The surface covered by this binder combined a hydrophobic patch of leucine, valine, proline and phenylalanine with a glycine-rich loop and several arginines. It belonged to a GCN5-related N-acetyltransferase from Exiguobacterium, and the binder was a miniprotein of 64 residues.

Target sequence: MEIRIIQAPEVISLRHEVLRPNQPIEMCTYPDDQREGTFHLGGIKDGHIVAVGTFIQRSHETYPELTYQLRGMATSPAVRGEGYGKALLEEARNRLKAQGADGWWCNARLVAVPFYERLGLTVASESFEIEGIGPHHIMVDRF

Starting binder: VPYDQVDADGDYTPEEAYALFLALFRKGWTREEVRELYRQNRGFFARVSDDELEEMLRRLEALQ

All structures and mutational effects described here were computed, and none was measured in an experiment.

Initially, the binder's N-terminal loop reached across the target, with Asp4 and Asp7 forming salt bridges to target Arg71 and Arg80. Binder Tyr12, Leu37, Asn41, Phe44 and Phe45 gathered around target Val111. Each variant was made from, and compared with, the best design so far, called the incumbent.

Tyr3→Trp scored far below the starting design. The tyrosine had rested against target Leu19, Arg20 and Ile133, whereas the variant could not be placed reliably. The larger ring may not have fitted this arrangement of the N-terminal loop.

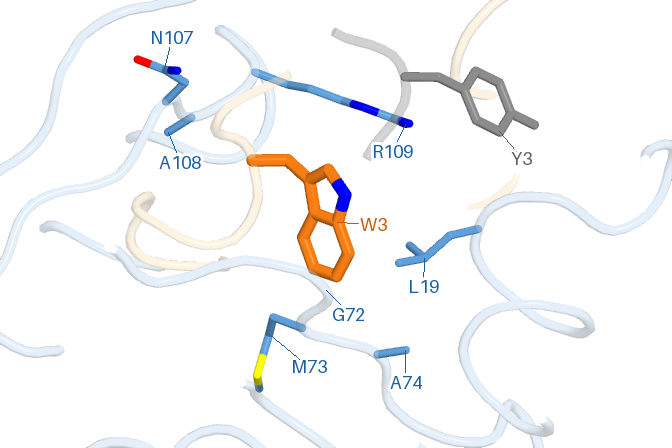
Tyr3→Trp overlaid on the earlier pose near target Leu19, Met73 and Asn107, with the old side chain gray, the new one orange and target residues blue. Dashes in these pictures mark polar contacts in a single prediction; the text follows the consensus of the predictions, so the two can differ.

Asp7→Ala + Asp11→His was predicted to stabilize the complex, and became the incumbent. Position 7 gave up its salt bridge to target Arg80 and its hydrogen bonds to Met73 and Tyr116. Further along the loop, where Asp11 had only grazed target Phe115, histidine nestled against Val18, Ser76, Pro77 and Arg80 and hydrogen-bonded to Thr75 and Arg80. The binder shifted: Glu16 now paired with target Arg80, Asp4 lost its salt bridge, and Tyr3 left target Arg20 and Ile133 for Pro114. The histidine's contacts plausibly outweighed the losses, but neither mutation was tested alone.

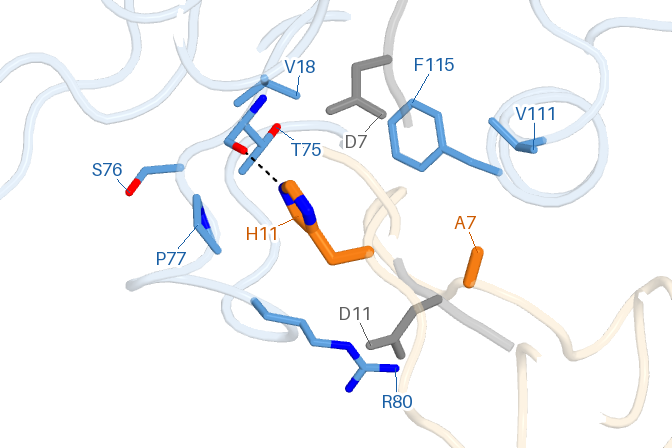
Asp7→Ala + Asp11→His with target Val18, Thr75, Pro77, Arg80 and Phe115.

Leu37→Asn made binding far less likely, by the model. This leucine in helix 2 had lain against target Leu110, Val111 and Pro135, and with asparagine no dependable binding mode emerged. A polar amide was probably a poor partner for such nonpolar side chains.

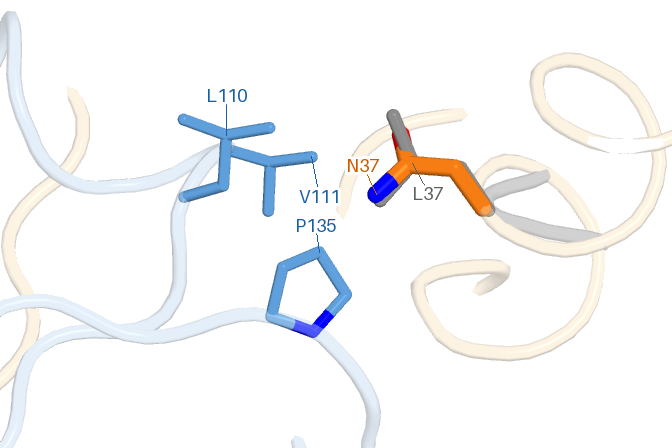
Leu37→Asn overlaid on the earlier pose beside target Leu110, Val111 and Pro135.

Glu33→Arg + Arg58→Asp scored above the incumbent, and both mutations were kept. Neither original residue had touched the target consistently. Afterwards the binder shifted and Arg33, in helix 2, brushed target Glu129, while Asp58, in helix 3, still had no regular partner. A positive charge near that glutamate might have helped, but so faint a contact did not explain the gain.

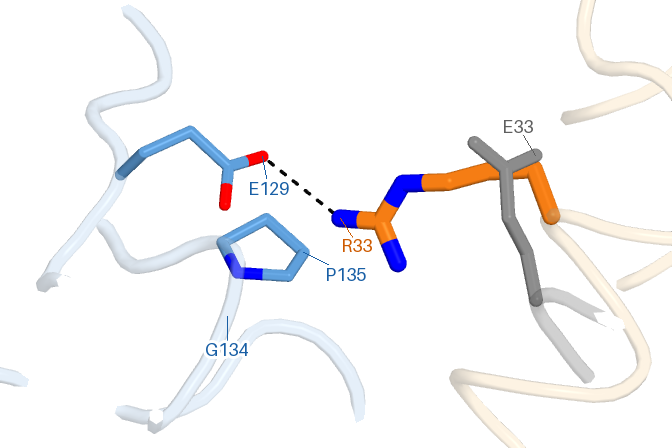
Glu33→Arg with target Glu129, Gly134 and Pro135.

Tyr3→Trp + Gly10→Glu was predicted to destabilize the complex severely. Tyr3 had skimmed target Arg71, Asn107, Ile130 and His136, and Gly10 had lightly met Phe115. The binder moved, and neither replacement held a lasting contact. Glycine allows backbone shapes that other residues resist, so its loss may have distorted the loop, though the two effects could not be separated.

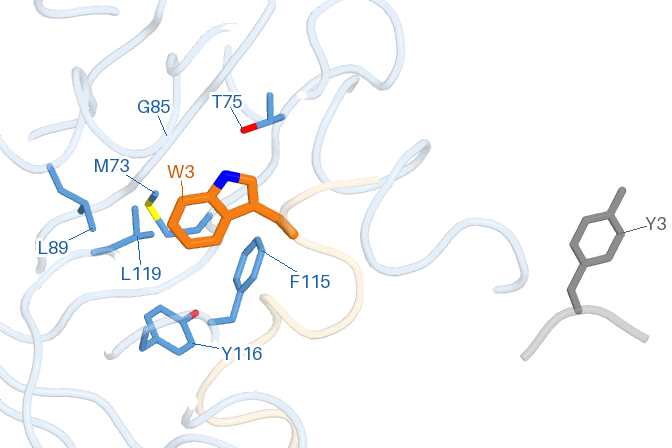
Tyr3→Trp near target Met73, Phe115 and Tyr116, with the old binder overlaid on the new pose.

With Phe45→His, the design scored far below the incumbent. The phenylalanine, in the loop after helix 2, had leaned on target Val111, and the variant's position was uncertain. Histidine is also aromatic, but its smaller, more polar ring presumably covered the valine poorly.

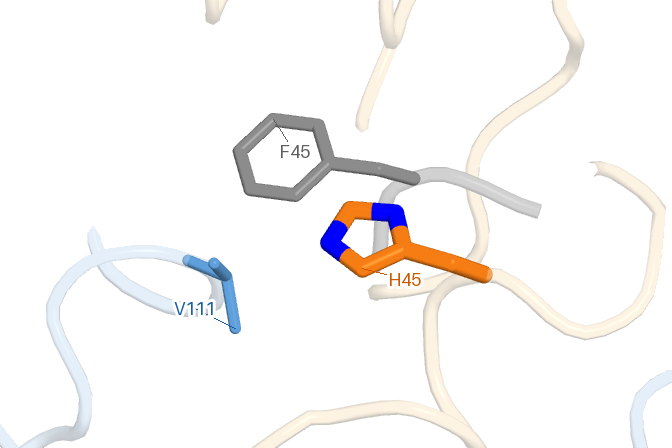
Phe45→His beside target Val111.

Leu37→Val left the binder less likely to bind, by the model. Valine kept the contact with target Pro135 but lost those with Leu110 and Val111. Together with the asparagine variant, this suggested that the position needed reach as well as hydrophobicity.

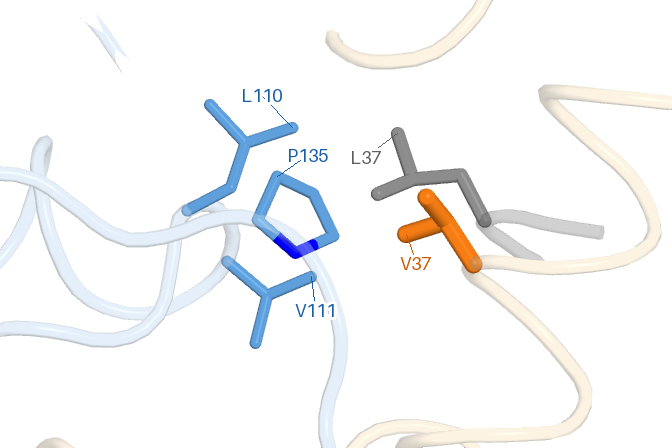
Leu37→Val with target Leu110, Val111 and Pro135.

Arg33→Ala + Phe45→Gly was predicted to destabilize the complex greatly, and gave no trustworthy pose. The pair removed both the arginine near target Glu129 and the ring against Val111. Losing the ring was the likelier cause, given the histidine result, although the alanine may have contributed.

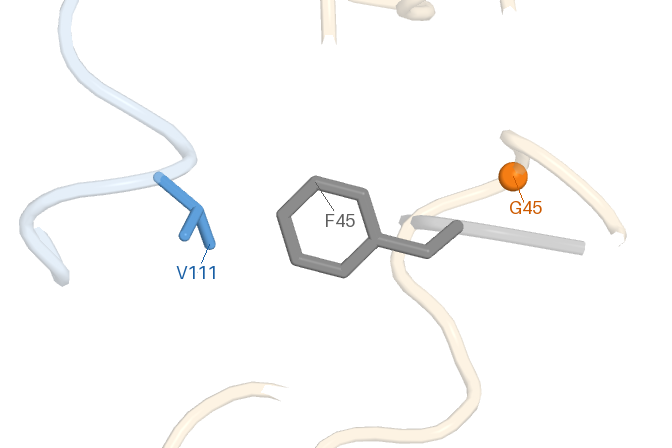
Phe45→Gly overlaid on the earlier pose beside target Val111.

Tyr12→Trp scored above the incumbent and replaced it. This loop residue retained its packing on target Val111 and its hydrogen bond to that residue's backbone, and now also reached Pro114. Tryptophan probably suited the site because it offers a broader ring while still donating a hydrogen bond. As the binder resettled, the backbones of Val6 and Ala7 hydrogen-bonded to target Arg118, Ala8 met target Arg80, and Leu24 parted from target Leu110.

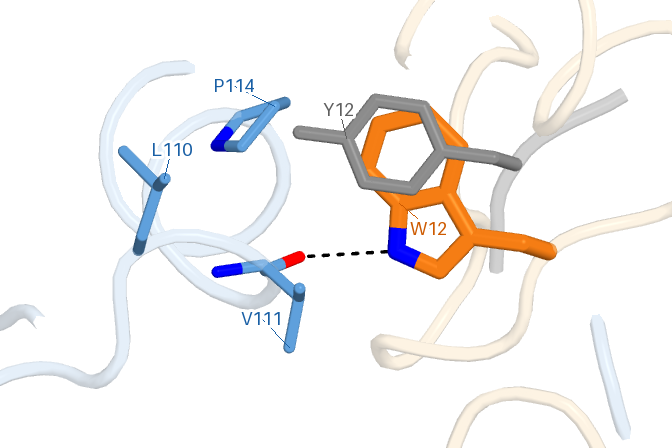
Tyr12→Trp with target Leu110, Val111 and Pro114.

Tyr3→Trp, made in this new incumbent, scored about level with it and was not adopted. Either ring only grazed target Arg118, and a new hydrogen bond from binder Asp9 to target Gly83 brought no evident benefit. A mutation that had been very costly was now tolerated, probably because position 3 had moved to the fringe of the interface.

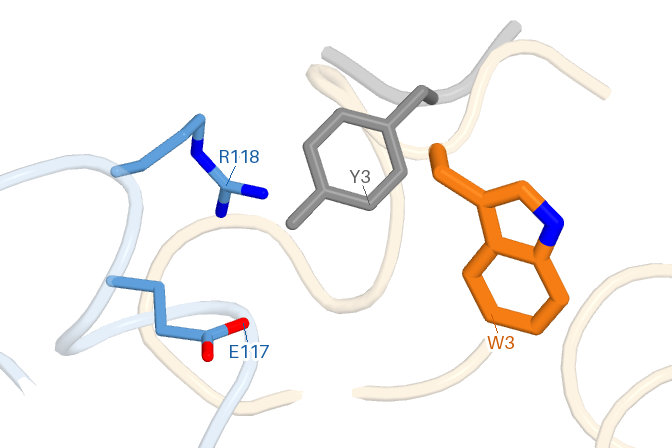
Tyr3→Trp near target Glu117 and Arg118.

Asp9→Tyr was predicted to destabilize the complex. The aspartate, in the N-terminal loop, had sat against target Thr75 and hydrogen-bonded to the backbones of Gly81 and Gly85. Tyrosine instead bonded to Met73 and Thr75 and lay among Met73, Ala74, Ala112, Phe115 and Tyr116. The binder shifted and lost its backbone bonds to target Arg118. The added packing apparently could not replace a carboxylate, which is well suited to the backbone NH groups of a glycine-rich loop.

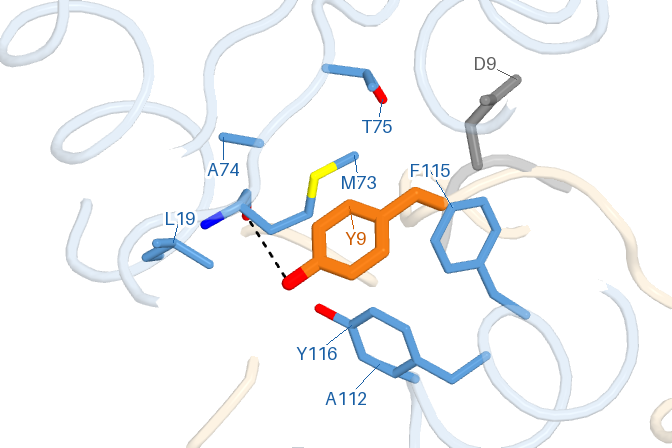
Asp9→Tyr among target Met73, Ala74, Thr75, Phe115 and Tyr116.

By the model, Asp9→Leu + Asn41→Met was far less likely to bind, and no convincing complex formed. Leucine could not reproduce the aspartate's bonds to the target glycines. Asn41, in helix 2, had touched target Val111 and hydrogen-bonded to Arg109, a bond for which methionine is poorly equipped. Either loss could have been responsible.

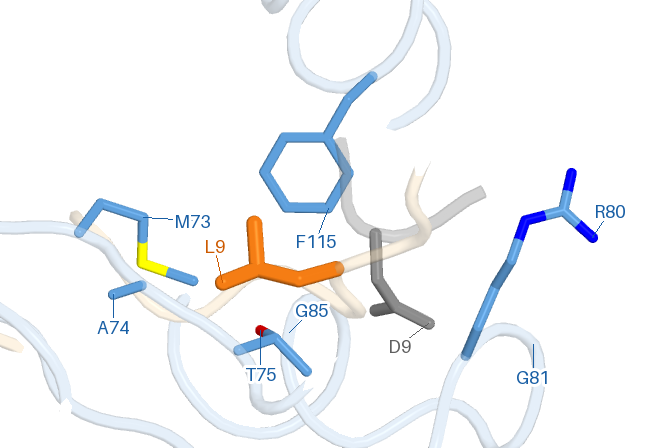
Asp9→Leu overlaid on the earlier pose near target Thr75, Gly81 and Gly85.

Phe45→His, retried with Trp12 present, again scored far below the incumbent. Phenylalanine had still been covering target Val111, and the variant once more lacked a reliable placement. Unlike position 3, this site remained sensitive as the design changed.

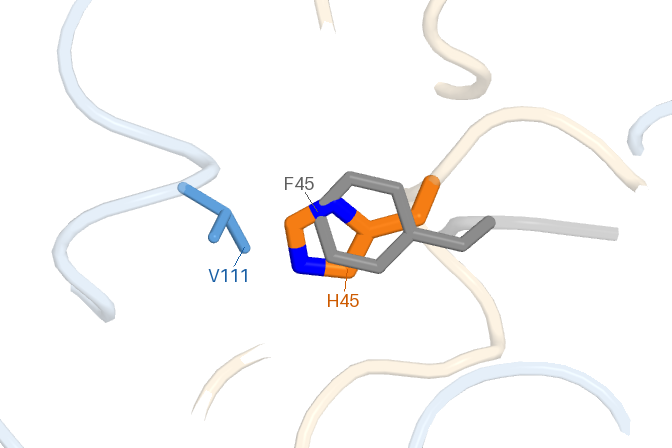
Phe45→His superimposed on the earlier pose next to target Val111.

For Ala8→Trp + Glu16→Asp, the prediction was a much less stable complex, with no well-defined pose. Both original residues had engaged target Arg80, Ala8 by packing from the loop and Glu16 by a salt bridge from helix 1. Tryptophan may have crowded the site, the shorter aspartate may have fallen out of range, or both.

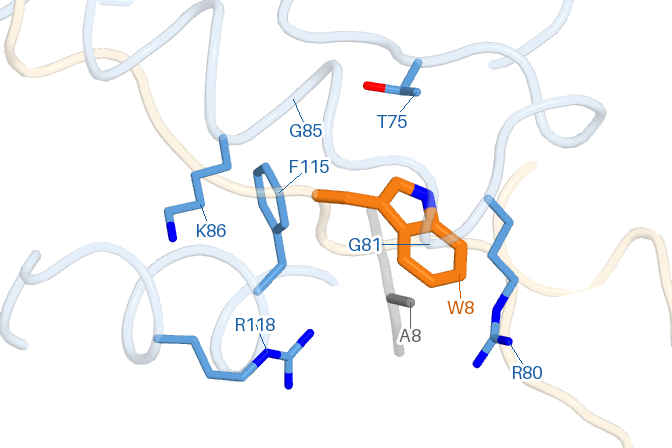
Ala8→Trp overlaid on the earlier pose near target Arg80, Gly81 and Arg118.

Ala46→Val was predicted to stabilize the complex and was carried forward. The alanine, in the loop after helix 2, had made no consistent contact, whereas valine reached target Pro77. Its extra methyl groups probably added hydrophobic packing against the proline ring without disturbing the rest of the interface.

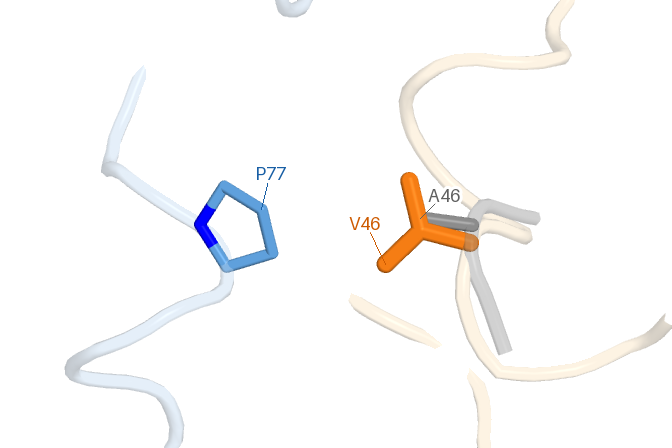
Ala46→Val beside target Pro77.

Tyr3→Thr + Gln40→Leu was about as likely to bind as the incumbent, by the model, and was not retained. Threonine skimmed target Arg118 as tyrosine had. In helix 2, leucine preserved the glutamine's packing against target Gly132 and Ile133 and its hydrogen bond to Arg109. That bond used the binder's backbone, which may explain why a nonpolar side chain served equally well.

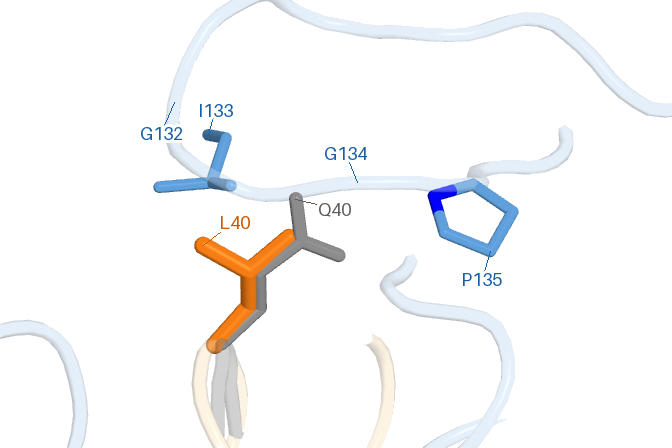
Gln40→Leu with target Gly132, Ile133, Gly134 and Pro135.

Trp12→Arg + Gln40→Glu scored far below the incumbent and could not be positioned with confidence. Arginine replaced the ring on target Val111 and Pro114 with a flexible, charged chain, while glutamate introduced a charge where glutamine had met Gly132 and Ile133. These largely nonpolar surfaces probably disfavored charge, though each mutation's share was unknown.

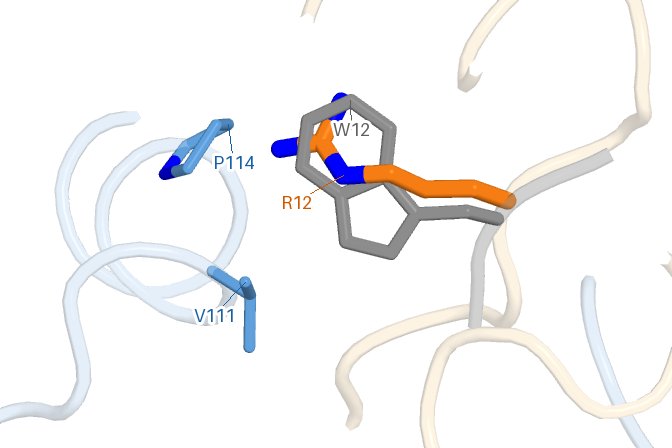
Trp12→Arg overlaid on the earlier pose beside target Val111 and Pro114.

Ala8→Val + Glu16→His was predicted to destabilize the complex. Valine still rested on target Arg80, but histidine made only glancing contact where glutamate had formed a salt bridge. Binder Val6 and Ala7 also lost their backbone bonds to target Arg118. The cost could have come from the missing charge pair or from extra bulk nudging the loop.

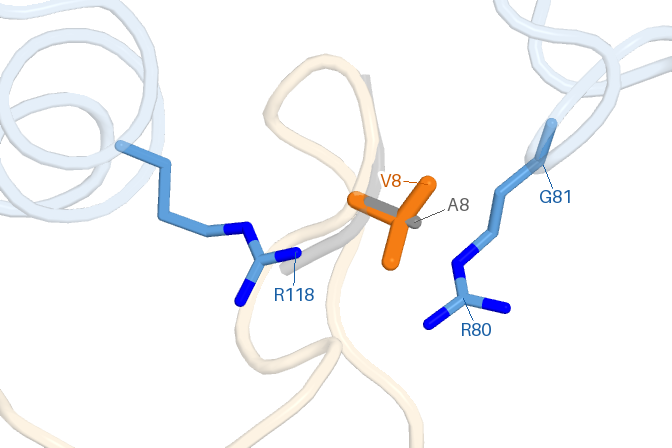
Ala8→Val with target Arg80, Gly81 and Arg118.

The best design overall carried Asp7→Ala + Asp11→His + Tyr12→Trp + Glu33→Arg + Ala46→Val + Arg58→Asp. It scored far above the starting binder, and its interface was predicted with confidence.

Final binder: VPYDQVAADGHWTPEEAYALFLALFRKGWTRERVRELYRQNRGFFVRVSDDELEEMLDRLEALQ

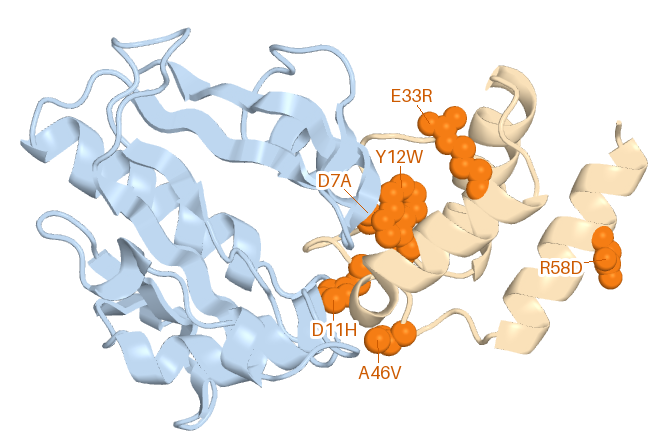
The whole final complex, with the target pale blue, the binder pale orange and the side chains that differ from the start as orange spheres.

Against this target, the predictions favored a hydrophobic cluster around target Val111. On the binder, that meant a leucine at position 37, a phenylalanine at 45 and a broad, hydrogen-bonding tryptophan at 12, accompanied by Phe44 and by Asn41 with its bond to target Arg109. Along the target stretch from Thr75 to Gly85, they favored a binder with aspartate at 9 for the glycine backbones, histidine at 11 together with alanine at 7, and valine at 46 for Pro77. Target Arg80 was best served by a small residue at binder position 8 and glutamate at 16, although these were only changed together.

Binder positions 3 and 40 tolerated some substitutions in the later poses. The changes to avoid, according to the predictions, were shorter, polar or charged replacements for the hydrophobic residues around target Val111, removal of the acidic groups at binder positions 9 and 16, and mutations that pulled the backbone of Val6 and Ala7 away from target Arg118.